User: The target is Pyridoxamine 5'-phosphate oxidase N-terminal domain-containing protein.

Target sequence: MASIPTEFQDLFEKQTFAHVATLLPNGAPHVTPVWIDYDADAERLLVNTERDRRKEKNVRNDPRVAVSMTDPDNPYRMLSVTGEVDDLTTDGAREHIDDLAHRYMGEDEYPNPIETERVIISISPERVSHFEA

Starting minibinder: MTDAEIIAAADDLLQELLDVPDRDLRGIRRIVTETIELTRDQGSKKEFSRAQAAMEAFNEGDVESTKQMASAALRNIRNAARAR

Predicted structure:
Amino acid sequence: MASIPTEFQDLFEKQTFAHVATLLPNGAPHVTPVWIDYDADAERLLVNTERDRRKEKNVRNDPRVAVSMTDPDNPYRMLSVTGEVDDLTTDGAREHIDDLAHRYMGEDEYPNPIETERVIISISPERVSHFEA
Amino acid sequence: MTDAEIIAAADDLLQELLDVPDRDLRGIRRIVTETIELTRDQGSKKEFSRAQAAMEAFNEGDVESTKQMASAALRNIRNAARAR
Repeated sequence: MASIPTEFQDLFEKQTFAHVATLLPNGAPHVTPVWIDYDADAERLLVNTERDRRKEKNVRNDPRVAVSMTDPDNPYRMLSVTGEVDDLTTDGAREHIDDLAHRYMGEDEYPNPIETERVIISISPERVSHFEA
Repeated sequence: MTDAEIIAAADDLLQELLDVPDRDLRGIRRIVTETIELTRDQGSKKEFSRAQAAMEAFNEGDVESTKQMASAALRNIRNAARAR
């Protein structure tokens, strides 16, 4: 298990876009931008998505993931994580996407339609890389 | 464009994002394209970068992330114009 260095945890307090890589059923990578969060007490990265979206299906089949992000205020400051998904839950997922909407959009509630259920993907870090030029 | 025109354009695109069905891929692509153009011509580097991320998500078939990235970019450029 690896921890996110304290001096890089501010990336989870601002509007950082991350790219999450997951594995398609044929083993090929699939990468998309996402909103990102960190639960410091659990030491888990969090991604919130809707049930049956490609990334959610991918991690149910193969839990290996990678996450890369750059500081929106310094493009040469970056954090990369390799790890595995160890939890998928709907518990608290609506409240979590509302919190993310506040951070990323300035809205009290997530404004986009939700057709199924929100899911929190919890990622346990195994390797952490960081760089600041 | 004036700040009032930027706000109006962003509001129109935000409403279109809310209304467009996920399966209307041509409609979503048009809205994202117009979001990119607005933020390129009138926004900050950060707002433009976020709008470009919407097209990345769209090309990978992730409509959820597409709408999230485009909405964030549009709200940011609108909020900046309102604050000026």

Model: All structures and outcomes here are computed predictions, not measurements, and real binding may differ.

User: L18Q changes Leu18 in the binder's first helix, which only grazes target Pro111, Asn112 and Pro113. Is this variant predicted to be the better binder?

Model: No, it is predicted to be far worse, so the starting design remains the parent. The variant cannot be placed reliably on the target. Such light contacts hardly explain this, though leucine may help hold the binder's own fold together.

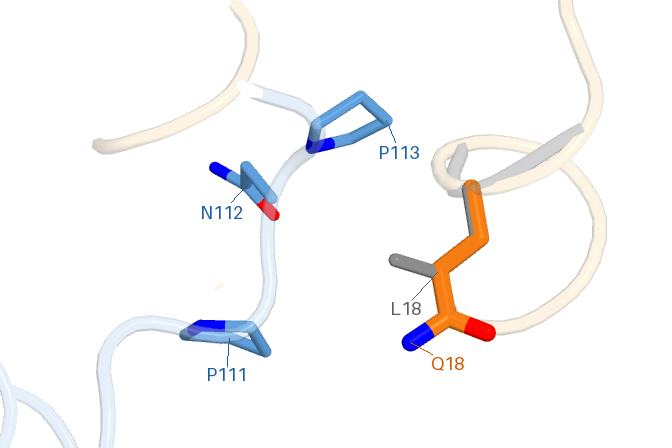
L18Q overlaid on the parent's pose near target Pro111, Asn112 and Pro113, with the old side chain gray, the new one orange and target residues blue. The close-ups each come from a single predicted structure, whose polar contacts are dashed; a bond that most other predictions lack is treated as absent in the text.

User: Gln68, in binder helix 4, rests against target Trp35 and Tyr110 and hydrogen bonds to the tyrosine. Any binding penalty from Q68I?

Model: Yes, a large predicted penalty, and the edit is dropped. No dependable binding arrangement emerges. Isoleucine branches right beside the backbone, a shape that may fit poorly against these aromatic rings.

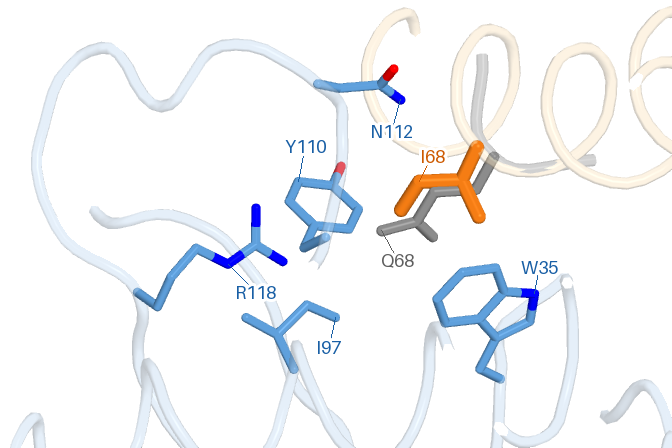
Q68I with target Trp35, Tyr110 and their neighbors.

User: Glu60, in binder helix 3, touches target Thr32 and makes a backbone hydrogen bond to target His30. Good or bad for binding: E60M?

Model: Good, by a large predicted margin, and this variant becomes the parent. Met60 keeps the backbone bond and lies against His30 and Val31 on the target's strand, while binder Glu56 gains contact with target Pro33. The benefit could come from the new packing or from removing a negative charge near binder Glu56 and Asp62.

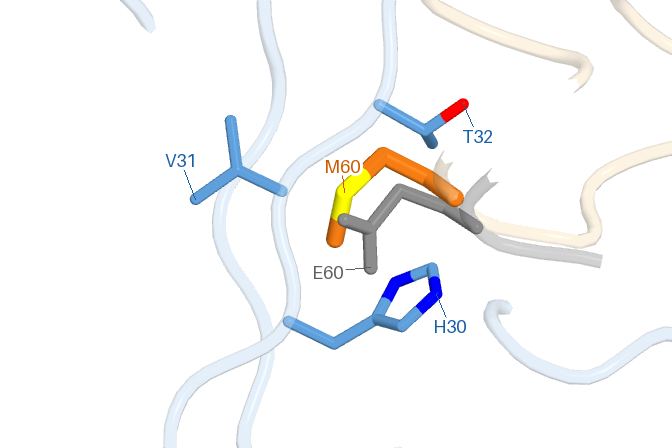
E60M beside target His30, Val31 and Thr32.

User: Ala57, in binder helix 3, sits against target Pro33. Is A57F predicted to bind better than the new parent?

Model: No, it is predicted to bind far worse, so Ala57 stays. The binder's position becomes uncertain. The helix probably approaches the target too closely here to admit a phenyl ring.

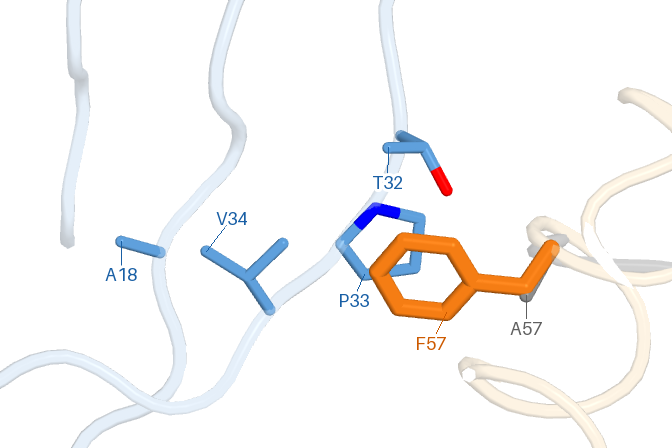
A57F overlaid on the parent's pose, with target Ala18, Thr32, Pro33 and Val34.

User: Binder Met60 has its backbone bond to target His30 and leans on target His30 and Val31. Any binding penalty from M60Q?

Model: None is predicted, and no bonus either, so the parent keeps Met60. Gln60 retains the backbone bond but loses the packing. Since neutral glutamine does about as well as methionine, the earlier gain likely owes more to removing glutamate's charge than to hydrophobic contact.

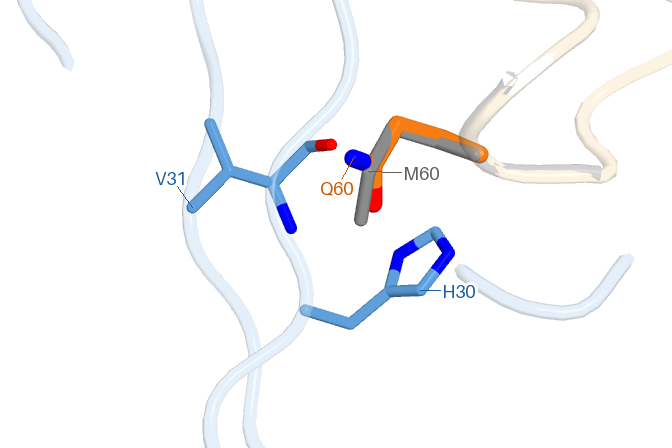
M60Q beside target His30 and Val31.

User: Lys67, in binder helix 4, just brushes target Asn112. Is K67R good or bad for binding?

Model: Neither, as modelled, and Lys67 stays. Arg67 reaches target Pro113, but binder Arg50 loses its hydrogen bond and packing with target Gln15, and binder Met60 parts from target Val31. The charge is preserved, and these shifts may cancel or simply matter little.

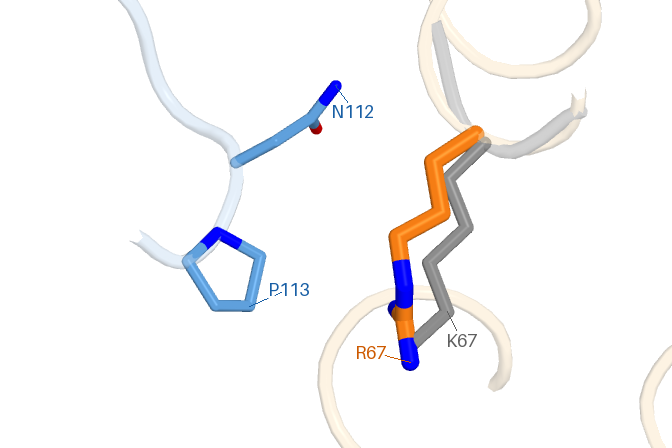
K67R near target Asn112 and Pro113.

User: Ser65, in binder helix 4, hydrogen bonds to the backbone of target Pro33. Is the S65L variant expected to be the better binder?

Model: No, it is expected to be much worse, and Ser65 is retained. The prediction gives no trustworthy complex. Leucine removes the bonding hydroxyl and adds bulk close to the target's strand, and either change could be responsible.

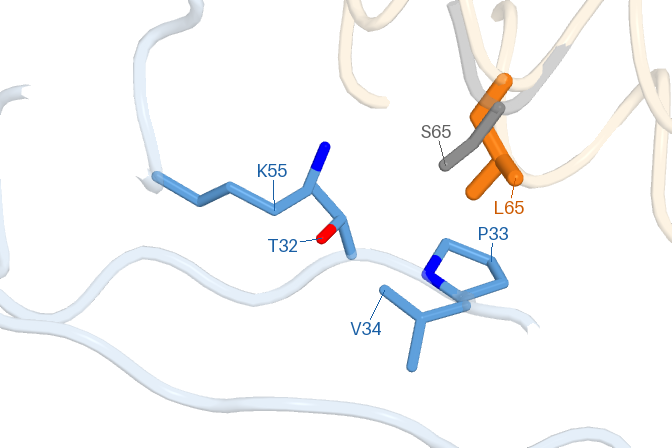
S65L with target Thr32, Pro33, Val34 and Lys55.

User: Ala53, in binder helix 3, contacts target Phe17. Does A53L carry a binding penalty?

Model: No penalty is predicted, nor any bonus, so the parent is unchanged. Leu53 still meets Phe17, while binder Glu56 loses contact with target Pro33. There seems to be room for a larger hydrophobic side chain, but it finds no new partner.

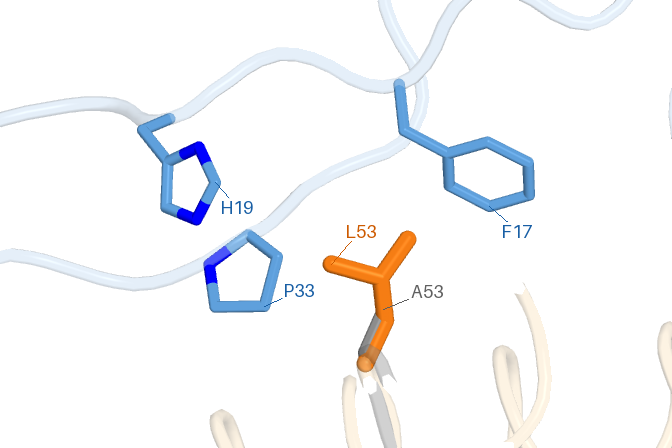
A53L with target Phe17, His19 and Pro33.

User: Binder Gln68 lies against target Trp35 and Tyr110, hydrogen bonding to the latter. Good or bad for binding: Q68N?

Model: Neither good nor bad in the prediction, so Gln68 stays. Asn68 preserves those interactions and adds a hydrogen bond to target Asn112. That bond may bring little because it replaces bonds to water.

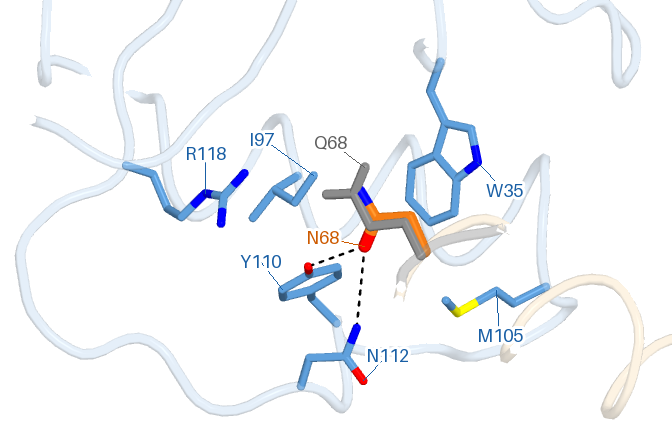
Q68N with target Trp35, Tyr110, Asn112 and their neighbors.

User: Arg50, in binder helix 3, hydrogen bonds to target Gln15 and rests against both it and target Phe17. Is R50F predicted to make a better binder?

Model: Yes, it is predicted better, and R50F joins E60M in the parent. Phe50 gives up the hydrogen bond, stays against Gln15 and Phe17, and reaches target Tyr104. Binder Lys46 and Ser71 gain contact with target Gln15 and Met105 respectively, while binder Met60 loses target Val31. A phenyl ring plausibly suits this aromatic patch better than a flexible, charged arginine.

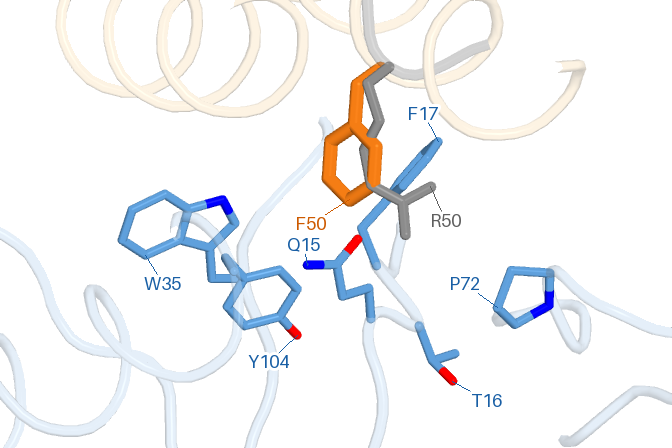
R50F with target Gln15, Phe17, Tyr104 and their neighbors.

User: Glu56, in binder helix 3, hydrogen bonds to target His19 and touches target Pro33. Any binding penalty from E56T?

Model: None is expected, and no bonus either, so Glu56 remains. Thr56 keeps the Pro33 contact without the bond to His19, which suggests that neither this bond nor the charge is essential.

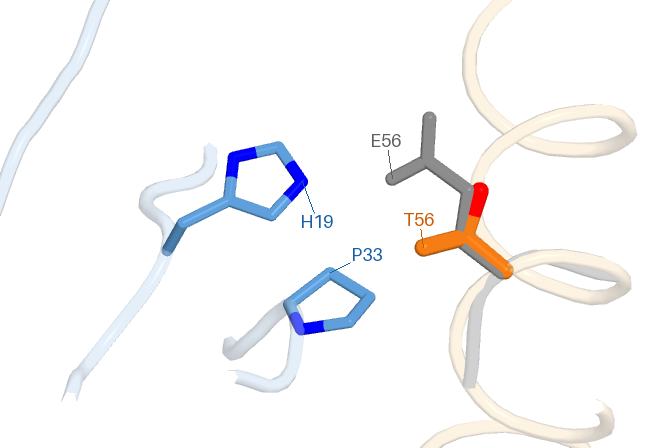
E56T beside target His19 and Pro33.

User: Binder Gln68 still contacts target Trp35 and Tyr110, with its hydrogen bond to the tyrosine. Is Q68M good or bad for binding?

Model: Neither, according to the prediction, and the edit is not kept. Met68 lies against both rings with no hydrogen bond. That bond therefore looks dispensable, pointing to shape as isoleucine's problem, although Q68I is judged against an earlier parent.

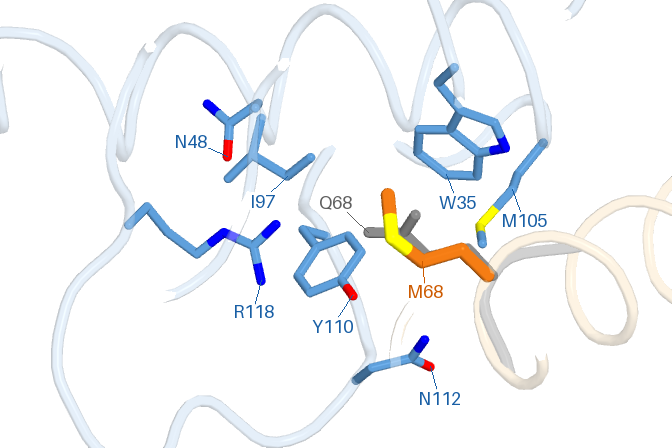
Q68M with target Trp35, Tyr110 and surrounding residues.

User: Now that the parent carries Phe50, is Q68N predicted to bind better than Gln68 does against target Trp35 and Tyr110?

Model: No, it is again predicted comparable, and the parent stands. Asn68 touches both rings and hydrogen bonds to target Tyr110 and Asn112, while binder Ser71 loses target Met105. The shorter amide appears to be an adequate substitute in either background.

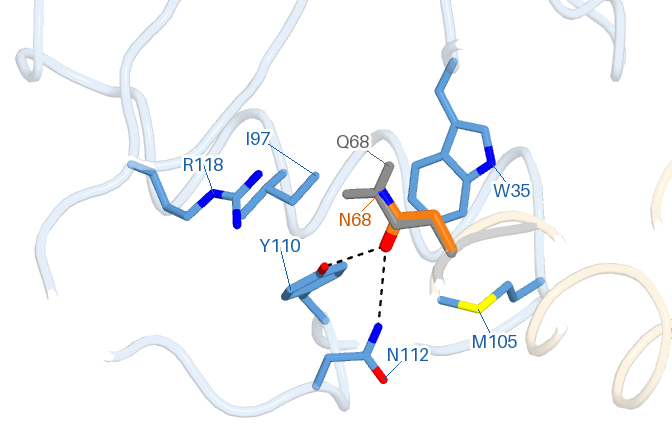
Q68N amid target residues including Trp35, Met105, Tyr110 and Asn112.

User: Ala72, in binder helix 4, makes only glancing contact with target Trp35, Tyr104 and Met105. Any binding penalty from A72V?

Model: Neither a penalty nor a bonus is computed, so Ala72 stays. Val72 settles against Trp35 and Tyr104, but binder Phe50, Ser71 and Arg75 lose contact with target Tyr104, Met105 and Pro111 respectively. Filling this space seems to trade one set of contacts for another.

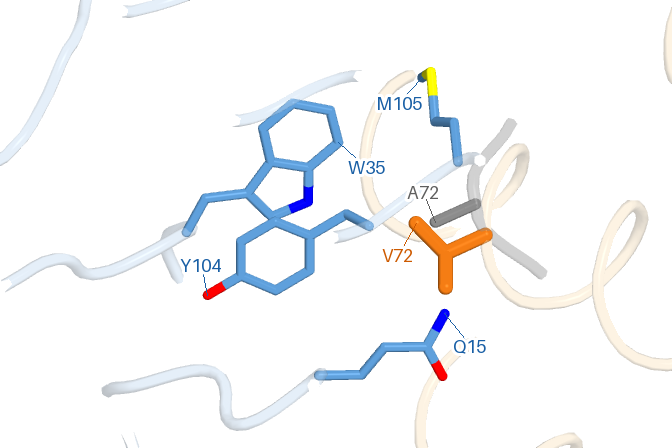
A72V with target Gln15, Trp35, Tyr104 and Met105.

User: Q68E puts a negative charge where binder Gln68 meets target Trp35 and Tyr110. Good or bad for binding?

Model: Neither, as predicted binding is about the same, and Gln68 is retained. Glu68 keeps the packing and the Tyr110 hydrogen bond, and adds a salt bridge to target Arg118. The cost of partly burying a charge may offset that attraction.

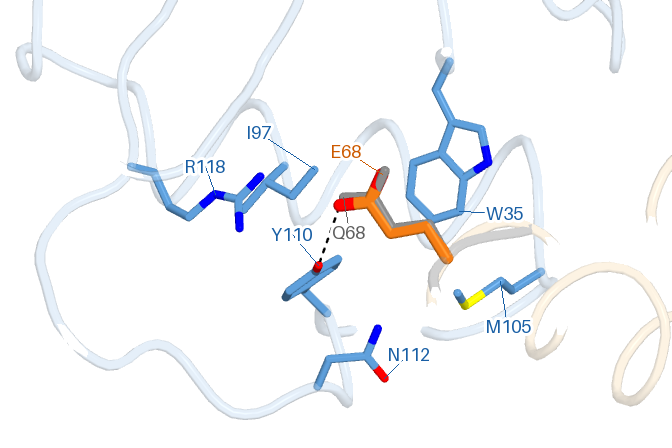
Q68E with target Trp35, Tyr110, Arg118 and their neighbors.

User: Asp62, in the binder's loop between helices 3 and 4, touches and hydrogen bonds to target Thr32 and forms a salt bridge with target Lys55. Is the D62L variant predicted to be the better binder?

Model: No, it is predicted to be far worse, so Asp62 stays. Leu62 still touches Thr32 but loses the hydrogen bond and salt bridge. Target Arg53 switches its salt bridge from binder Asp22 to binder Glu64, and binder Ala53 and Glu56 lose contact with target Pro33. Aspartate probably anchors the loop and helps seat the neighboring helix.

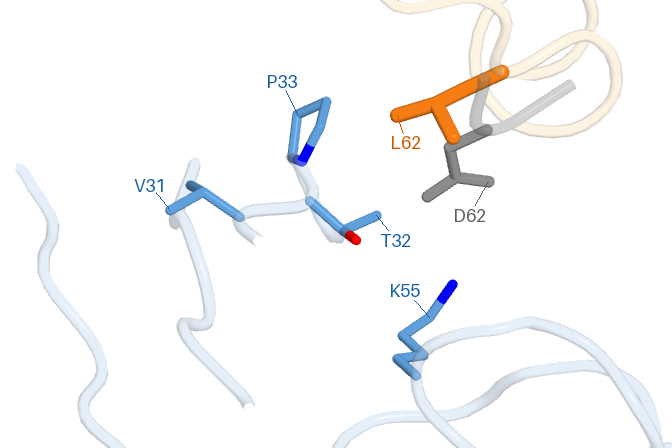
D62L with target Val31, Thr32, Pro33 and Lys55.

User: Which design comes out best overall, and what does this target want from a binder?

Model: The best is R50F/E60M, predicted to bind far better than the start, with a confidently modelled interface.

Final sequence: MTDAEIIAAADDLLQELLDVPDRDLRGIRRIVTETIELTRDQGSKKEFSFAQAAMEAFNMGDVESTKQMASAALRNIRNAARAR

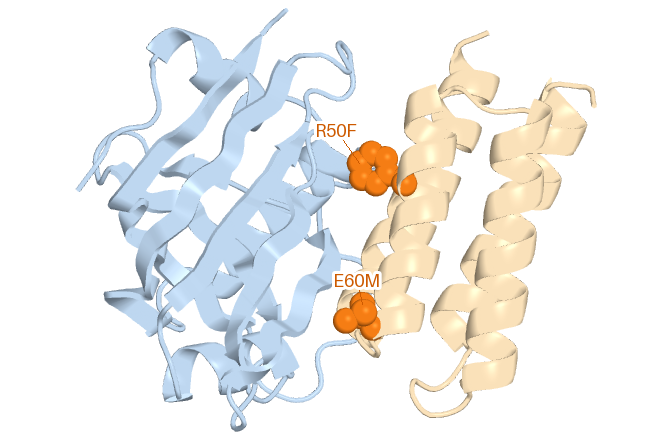
The whole final complex, with the target pale blue, the binder pale orange and the R50F/E60M side chains as orange spheres.

The predictions favor an interface carried by binder helices 3 and 4 and the loop between them. They prefer phenylalanine over arginine at binder position 50, beside target Phe17 and Tyr104, and a neutral residue such as methionine or glutamine at 60, beside target His30. Around target Thr32 and Pro33, they favor the binder's small Ala57, its hydrogen-bonding Ser65 and its acidic Asp62, which pairs with target Lys55. Binder position 68 accepts glutamine, asparagine, methionine or glutamate against target Trp35 and Tyr110.

Other modelled contacts are untested by any edit. Binder Met69 fills the hydrophobic patch of target Phe17, Pro33, Val34 and Trp35. Binder Glu64 pairs with target Lys55 and Arg118, and binder Arg75 and Arg78 with target Glu107.

In the binder, the predictions argue against bulk at 57 or 65, isoleucine at 68, a hydrophobic replacement for Asp62 and a polar one for Leu18. They also give little reason to pursue an extra hydrogen bond or salt bridge at 68, where keeping the fit against the target's aromatic rings appears to be enough.